Fitting a minibinder to an SRPBCC family protein

How do you grip a surface where oily side chains lie right beside charges and exposed backbone? Nonpolar groups favor burial, while polar groups give up their water only at a price. That was the problem posed by this site on an SRPBCC family protein from Oceanobacillus. Every structure and outcome I describe was predicted by computation, and none was measured in an experiment.

The target sequence was: MVKCHHEVKLNTKSIRVWEFIEDWSNWVEIVPGYQEHQIVSNEESIWKIHGEVGTFKKDTHIHVRILEIKAPSSILFTVDALNEQCLGKGSLHVKSFNQNDTIMSGNMELTIKGWKGTMVYPIVKQLLPKILEDFMEKISTKIEKPSKLQRSMRVNIPI

The starting binder, of 84 residues, was: MSISLYLSPETRRELESNHERNLDAMEDDEEDFVFLLRFLKELAASTSDDEDKKFLARMIAKTLKKMRKFIKKNSGSSSSSSSN

Co-folded model of the target and the binder:
């Protein structure tokens, strides 16, 4: 089992951070290797992920299921890449650092089965923390730098 | 997404340990050796680090040595199955 944890501090109120992450459609496209996703229900989606490590190329479908949402503070979910014998569990947590700042925490655990899995395990163990860090940094950037589209459209309304 | 590979010293040690264990426990199946060689060669092609390349070259050499012993053993007499 590979485990990793990462925290980021955001200069944004915790409720705004929570509103962003509770709607996973806001951040699914930031997932490394993302190509597309299909919503199955409010609690289940299927993600198509393209991974390349050097000359290795692989497309995989990951089943993501929400286990628990505790508004306004945490989301727990599972990931299942059936054809890779890979199972995972993840969480995102939000708490106030002060009135205007937030700590967002992420956790990920992966289990890879089979002897071929043990062969790749040390590489996954090295890469997963970097992937989680990059993912959470990109999420925090999107939260702190909202789309400029809404502001421009509002300013141009009165002609 | 493309990832450039660099193997930390801890990762190299763990890869080597797992590789030795897999080679010792490997069944009499030539396809497992081929899969393992392909994996190691792809890793070597994926890194630009000289220490990674040296390490992976050693791992490939060990795998080839075991594979040659396996092939020679199976071509000369009935294959032995060891529960060890």

The site had a helical stretch, from target W115 to L127, and a strand and loop region, from E52 to K57. The binder met it with an opening loop and its first two helices. A script chose the edits, and each candidate was compared with its parent, the best design up to that point.

We began with E42G, in the binder's second helix, and its affinity was estimated to be close to the parent's. The glutamate had rested against target F56, whereas glycine only grazed that region. Binder R38 now met F56, and the first helix added contacts, while the opening loop lost its hydrogen bonds to target E52. These changes may have offset one another, and the parent stayed.

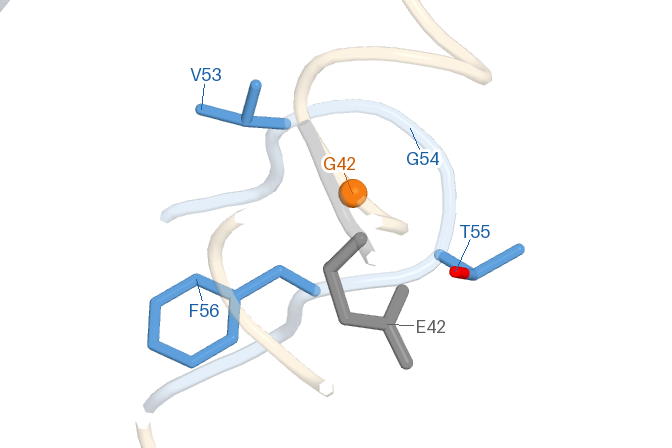
E42G beside target V53, G54, T55 and F56, with the old side chain gray, the new one orange and the target's residues blue. Only one of the repeated predictions is pictured each time, with dashes for its possible hydrogen bonds; the description keeps to bonds found in a majority of the models.

For A45S, in the same helix, the predicted outcome was no change in affinity. Alanine had hardly reached target T55, and serine made a hydrogen bond to it. Such a bond replaces bonds to water, which may explain the lack of a net gain. The edit was not kept.

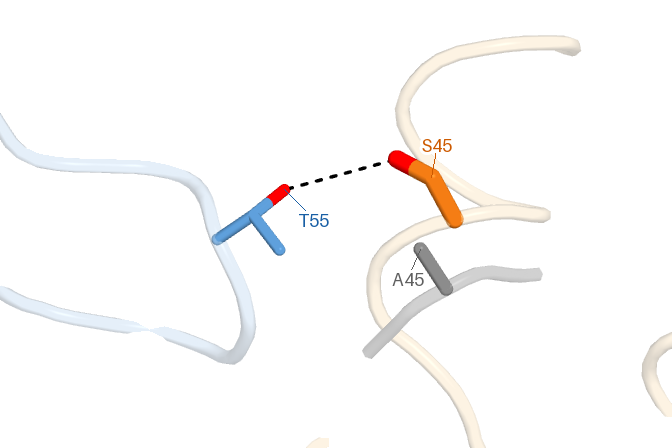
A45S beside target T55.

Next door, S46R amounted to a predicted setback. Serine had sat against target G54 and hydrogen-bonded to the backbone of T55. With arginine, the binder could not be placed reliably, so I can only infer that a long, charged side chain fitted poorly so near the target's backbone.

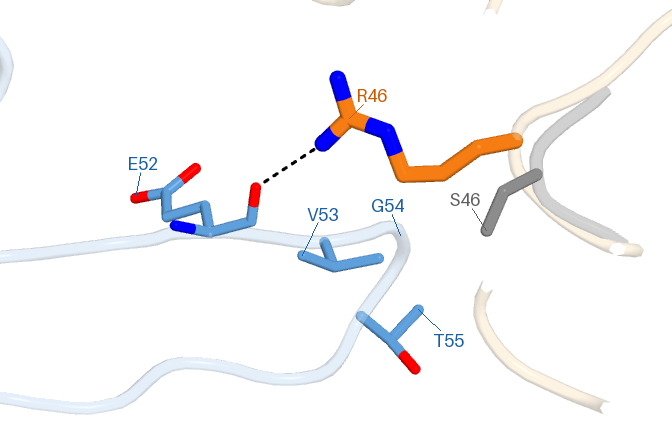
S46R near target E52, V53, G54 and T55.

With M1Q, L15D and D32E together, predicted binding deteriorated sharply. Binder M1 had touched target P32 and paired its backbone with H50 and E52. L15, in the first helix, had lain on target P122 and I123, and D32, in the second, on W115. No dependable pose emerged. A carboxylate on the nonpolar patch under L15 was a plausible culprit, but this candidate could not separate the edits.

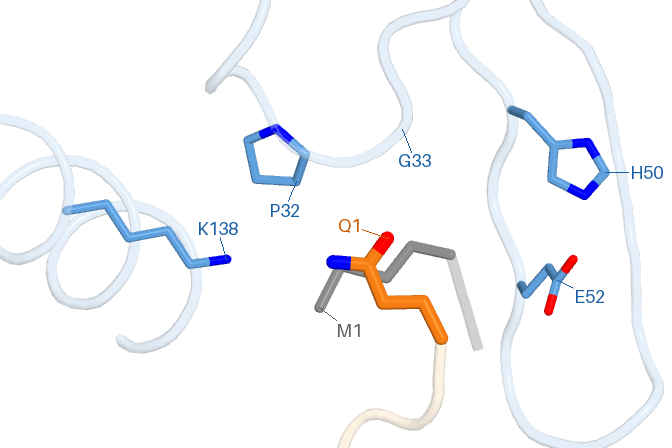
M1Q near target P32, G33, H50, E52 and K138.

When E42F was made, predicted binding went down. Phenylalanine reached target V53 as well as F56, and the first helix added contacts. But binder F39 lost target F56, F35 lost M119, and S46 lost G54. Since glycine had been tolerated here, I would infer that the ring added little of value and crowded its neighbors.

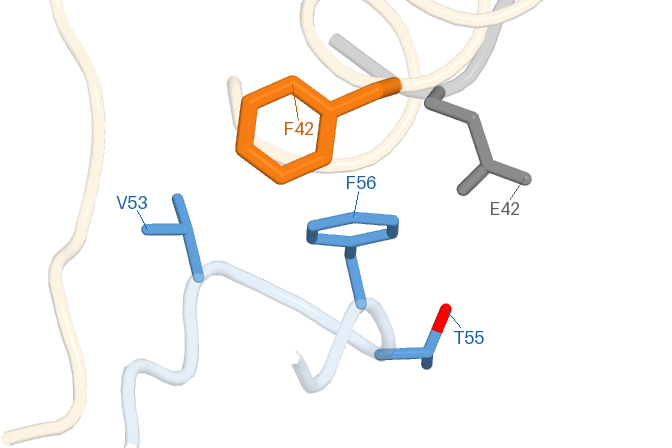
E42F beside target V53, T55 and F56.

The N22V candidate, edited in the first helix, had an estimated affinity above the parent's. Asparagine had only brushed target W115, T118 and M119, while valine settled against all of them. Binder N18 and H19 also closed onto T118 and M119, respectively, although F35 lost M119. A compact nonpolar group probably suited this largely oily patch better than an amide that needed hydrogen-bond partners. This became the parent.

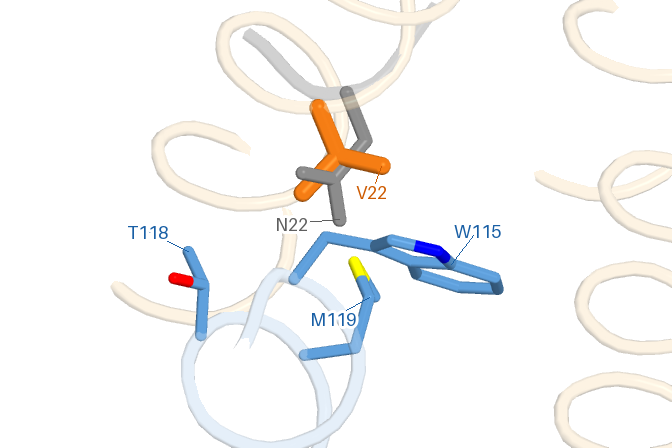
N22V beside target W115, T118 and M119.

E42G came up again on this new parent, and the prediction was unchanged affinity. Here the glutamate had hydrogen-bonded to target T55 as well as touching F56. Glycine gave up both, and binder S46 slipped off G54, while T11 gained packing against target Q126 and F39 against I123. The glutamate again looked dispensable, but the parent stood.

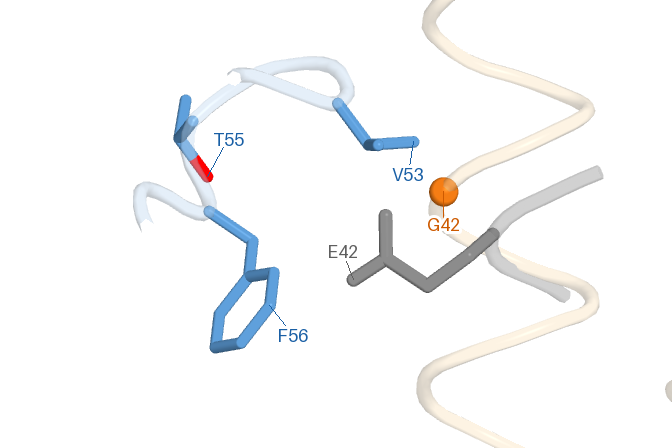
E42G beside target V53, T55 and F56.

In the opening loop, M1L, S2K and Y6F added up to a neutral change in the prediction. Leucine kept the contact with target P32, reached I131, and made backbone bonds to H50 and E52. Lysine lay against E52, which serine had scarcely touched in this parent. Position 6 held target Q126 through a backbone hydrogen bond with either ring. The added contacts brought no clear benefit, and the edits were set aside.

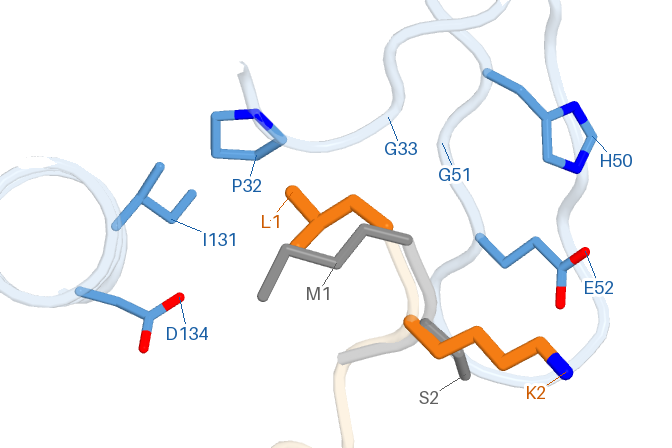
M1L and S2K near target P32, G33, H50, G51, E52, I131 and D134.

With F35W, in the second helix, binding probably improved, according to the prediction. Phenylalanine had lain against target W115 and K116. Tryptophan kept both and extended to V120, so the larger ring presumably covered more of the nonpolar surface. This candidate, carrying N22V and F35W, became the parent.

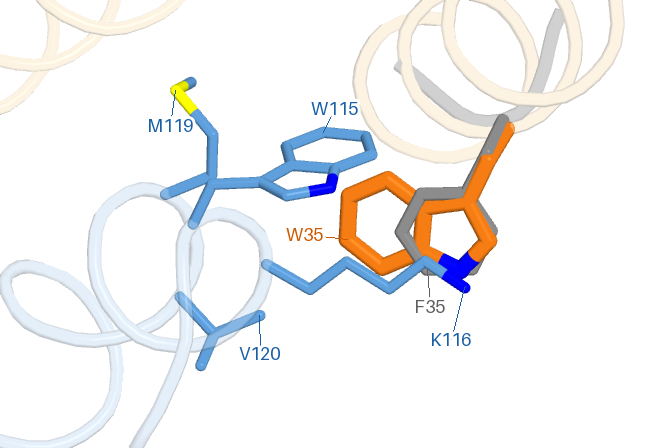
F35W beside target W115, K116, M119 and V120.

When E42G, A45S and S46A were made together, predicted binding went up. Glycine gave up the glutamate's contacts with target T55 and F56. Serine 45, where alanine had barely reached, now sat against T55 and hydrogen-bonded to it, including to its backbone. Alanine 46 traded serine's backbone bonds and its contact with G54 for packing on V53. Binder W35 and R38 both gained target F56, while I3 lost a backbone bond to G54.

Perhaps this set of small residues let the helix settle better against the target's loop. But E42G and A45S had each been neutral on earlier parents, and S46A had not been tried alone, so no single edit could take the credit. All three went into the new parent.

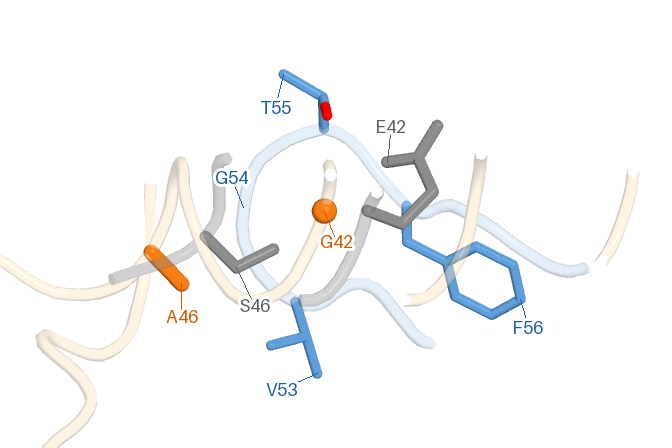
S46A and E42G beside target V53, G54, T55 and F56.

For E14D, in the first helix, estimated affinity remained near the parent's. Glutamate had touched target P122 and formed a salt bridge with K125. The shorter aspartate kept the former and lost the latter. That bridge apparently mattered little, perhaps because binder E10 also paired with K125. The parent was retained.

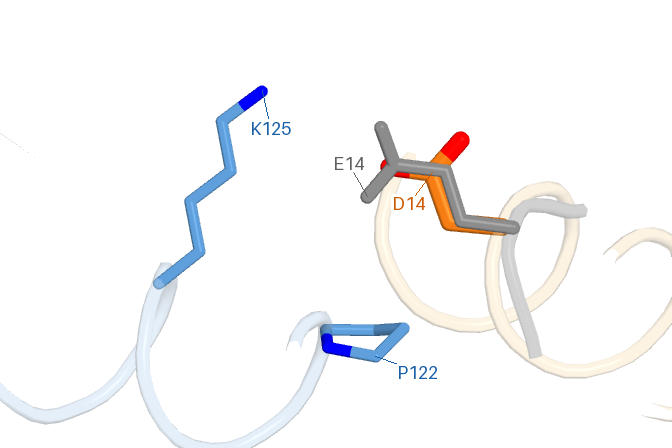
E14D beside target P122 and K125.

For L15K, the predicted outcome was a loss of affinity. Leucine had rested on target P122, and lysine touched both P122 and M119. Despite new contacts from binder L7 and E14, W35 lost target V120, F39 lost M119, and E10 lost its bridge to K125. A charge in this oily area probably cost solvation and unsettled the packing around it. Leucine stayed.

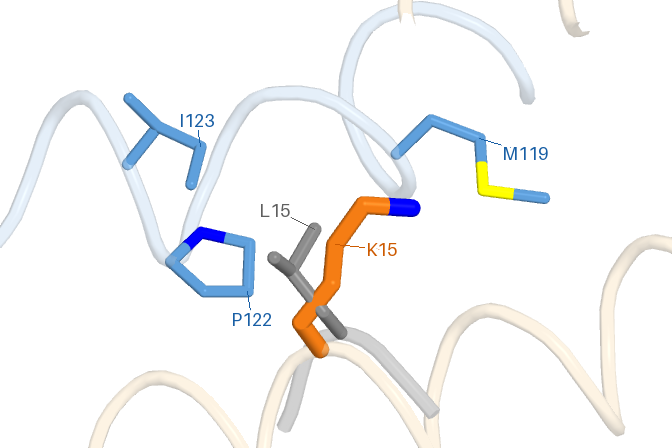
L15K beside target M119, P122 and I123.

Taken together, M1N, D24E and S80E were predicted to be neutral. Position 1 only skimmed target E52 before and after. Positions 24 and 80, in the first and third helices, made no lasting contact with the target in either form. With so little at stake at the interface, the result made sense, and the parent stood.

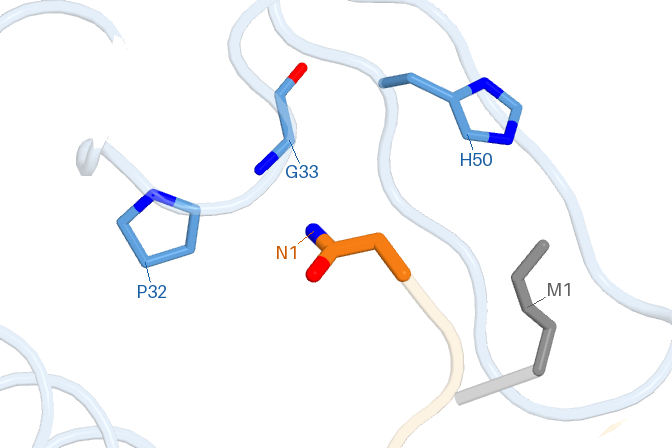
M1N near target P32, G33 and H50, with the old binder laid onto the new pose.

With M1N alone, predicted binding probably persisted unchanged. Methionine's faint touch on target E52 disappeared with asparagine. The binder's tip seemed to contribute little in this parent, and the edit was not adopted.

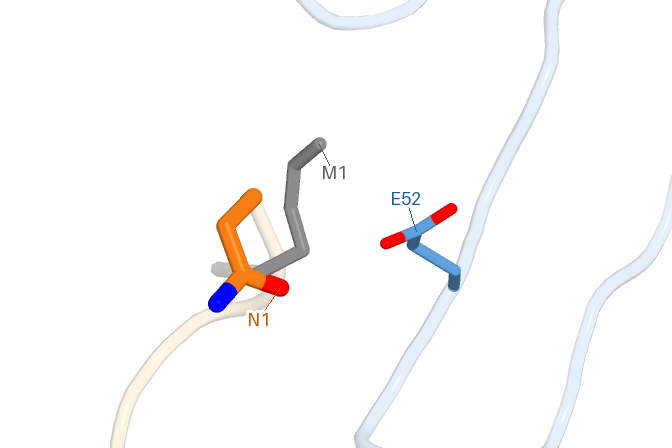
M1N near target E52.

When E14M was made, predicted binding stayed put. Methionine kept the contact with target P122 and lay against K125 in place of the salt bridge. Binder E10 lost its bridge to K125 too. Nonpolar contact may have compensated, but as with aspartate, the pairing from position 14 appeared optional. The parent remained.

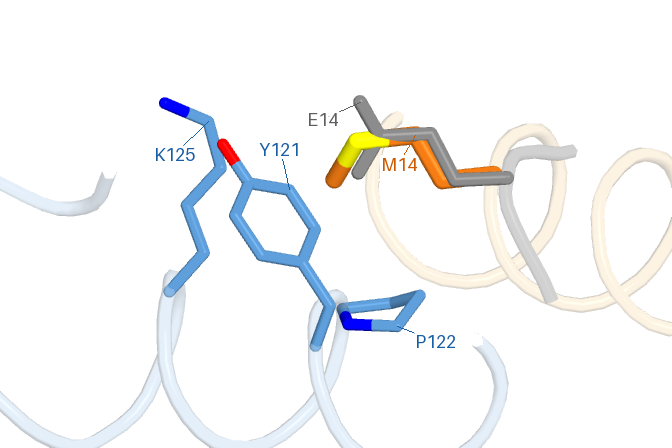
E14M beside target Y121, P122 and K125.

The candidate with L15R, N18Q and R21Q, all in the first helix, had an estimated affinity far below the parent's. Arginine kept leucine's contact with target P122, reached M119, and hydrogen-bonded to the backbone of T118. Glutamine 18 lost asparagine's bond to that backbone and barely met T118, while position 21 lost its faint contact there. Binder S8 also let go of target Q126, and E10 of K125. The result fitted a dislike of charge at position 15, though the change at 18 could have shared the blame.

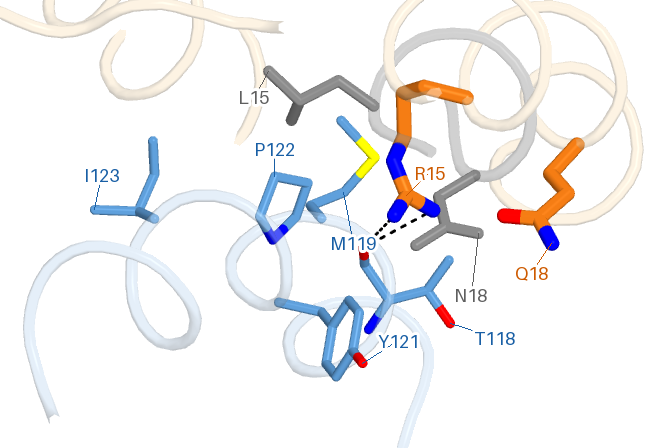
L15R and N18Q beside target T118, M119, Y121, P122 and I123.

The best design overall therefore carried N22V, F35W, E42G, A45S and S46A. It was predicted to bind far better than the start, with a confidently modelled interface.

Its sequence was: MSISLYLSPETRRELESNHERVLDAMEDDEEDFVWLLRFLKGLASATSDDEDKKFLARMIAKTLKKMRKFIKKNSGSSSSSSSN

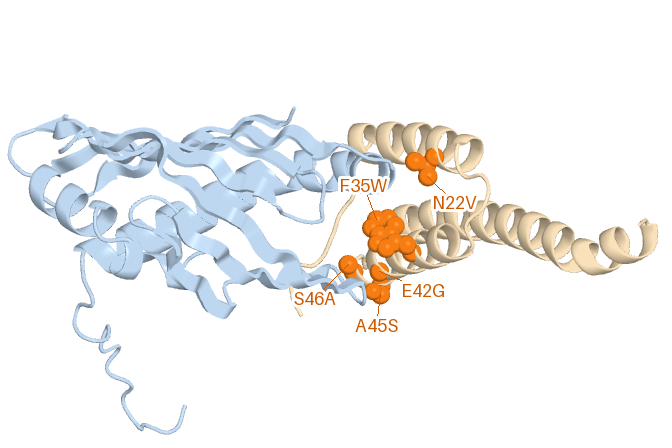
The whole final complex, with the target pale blue, the binder pale orange and the side chains that differ from the start as orange spheres.

So what did this target want? The predictions favored nonpolar cover for its helical stretch: a compact valine at binder position 22 against target W115, T118 and M119, a broad tryptophan at 35 reaching V120 and F56, and leucine at 15 on P122. Binder L36, F39 and L43 completed that surface, though they were never varied. Against target V53 to F56, the predictions favored small residues as a set, with glycine at 42, a hydrogen-bonding serine at 45 and alanine at 46.

Around the rim, binder Y6, S8 and T11 hydrogen-bonded to target Q126, and N18 to the backbone of T118, although their individual worth was not established. Positions 1 and 14 tolerated different kinds of side chain. What the predictions advised against was bulk near the target's loop, such as phenylalanine at 42 or arginine at 46, and charge at position 15, where every candidate carrying one was predicted to bind more weakly.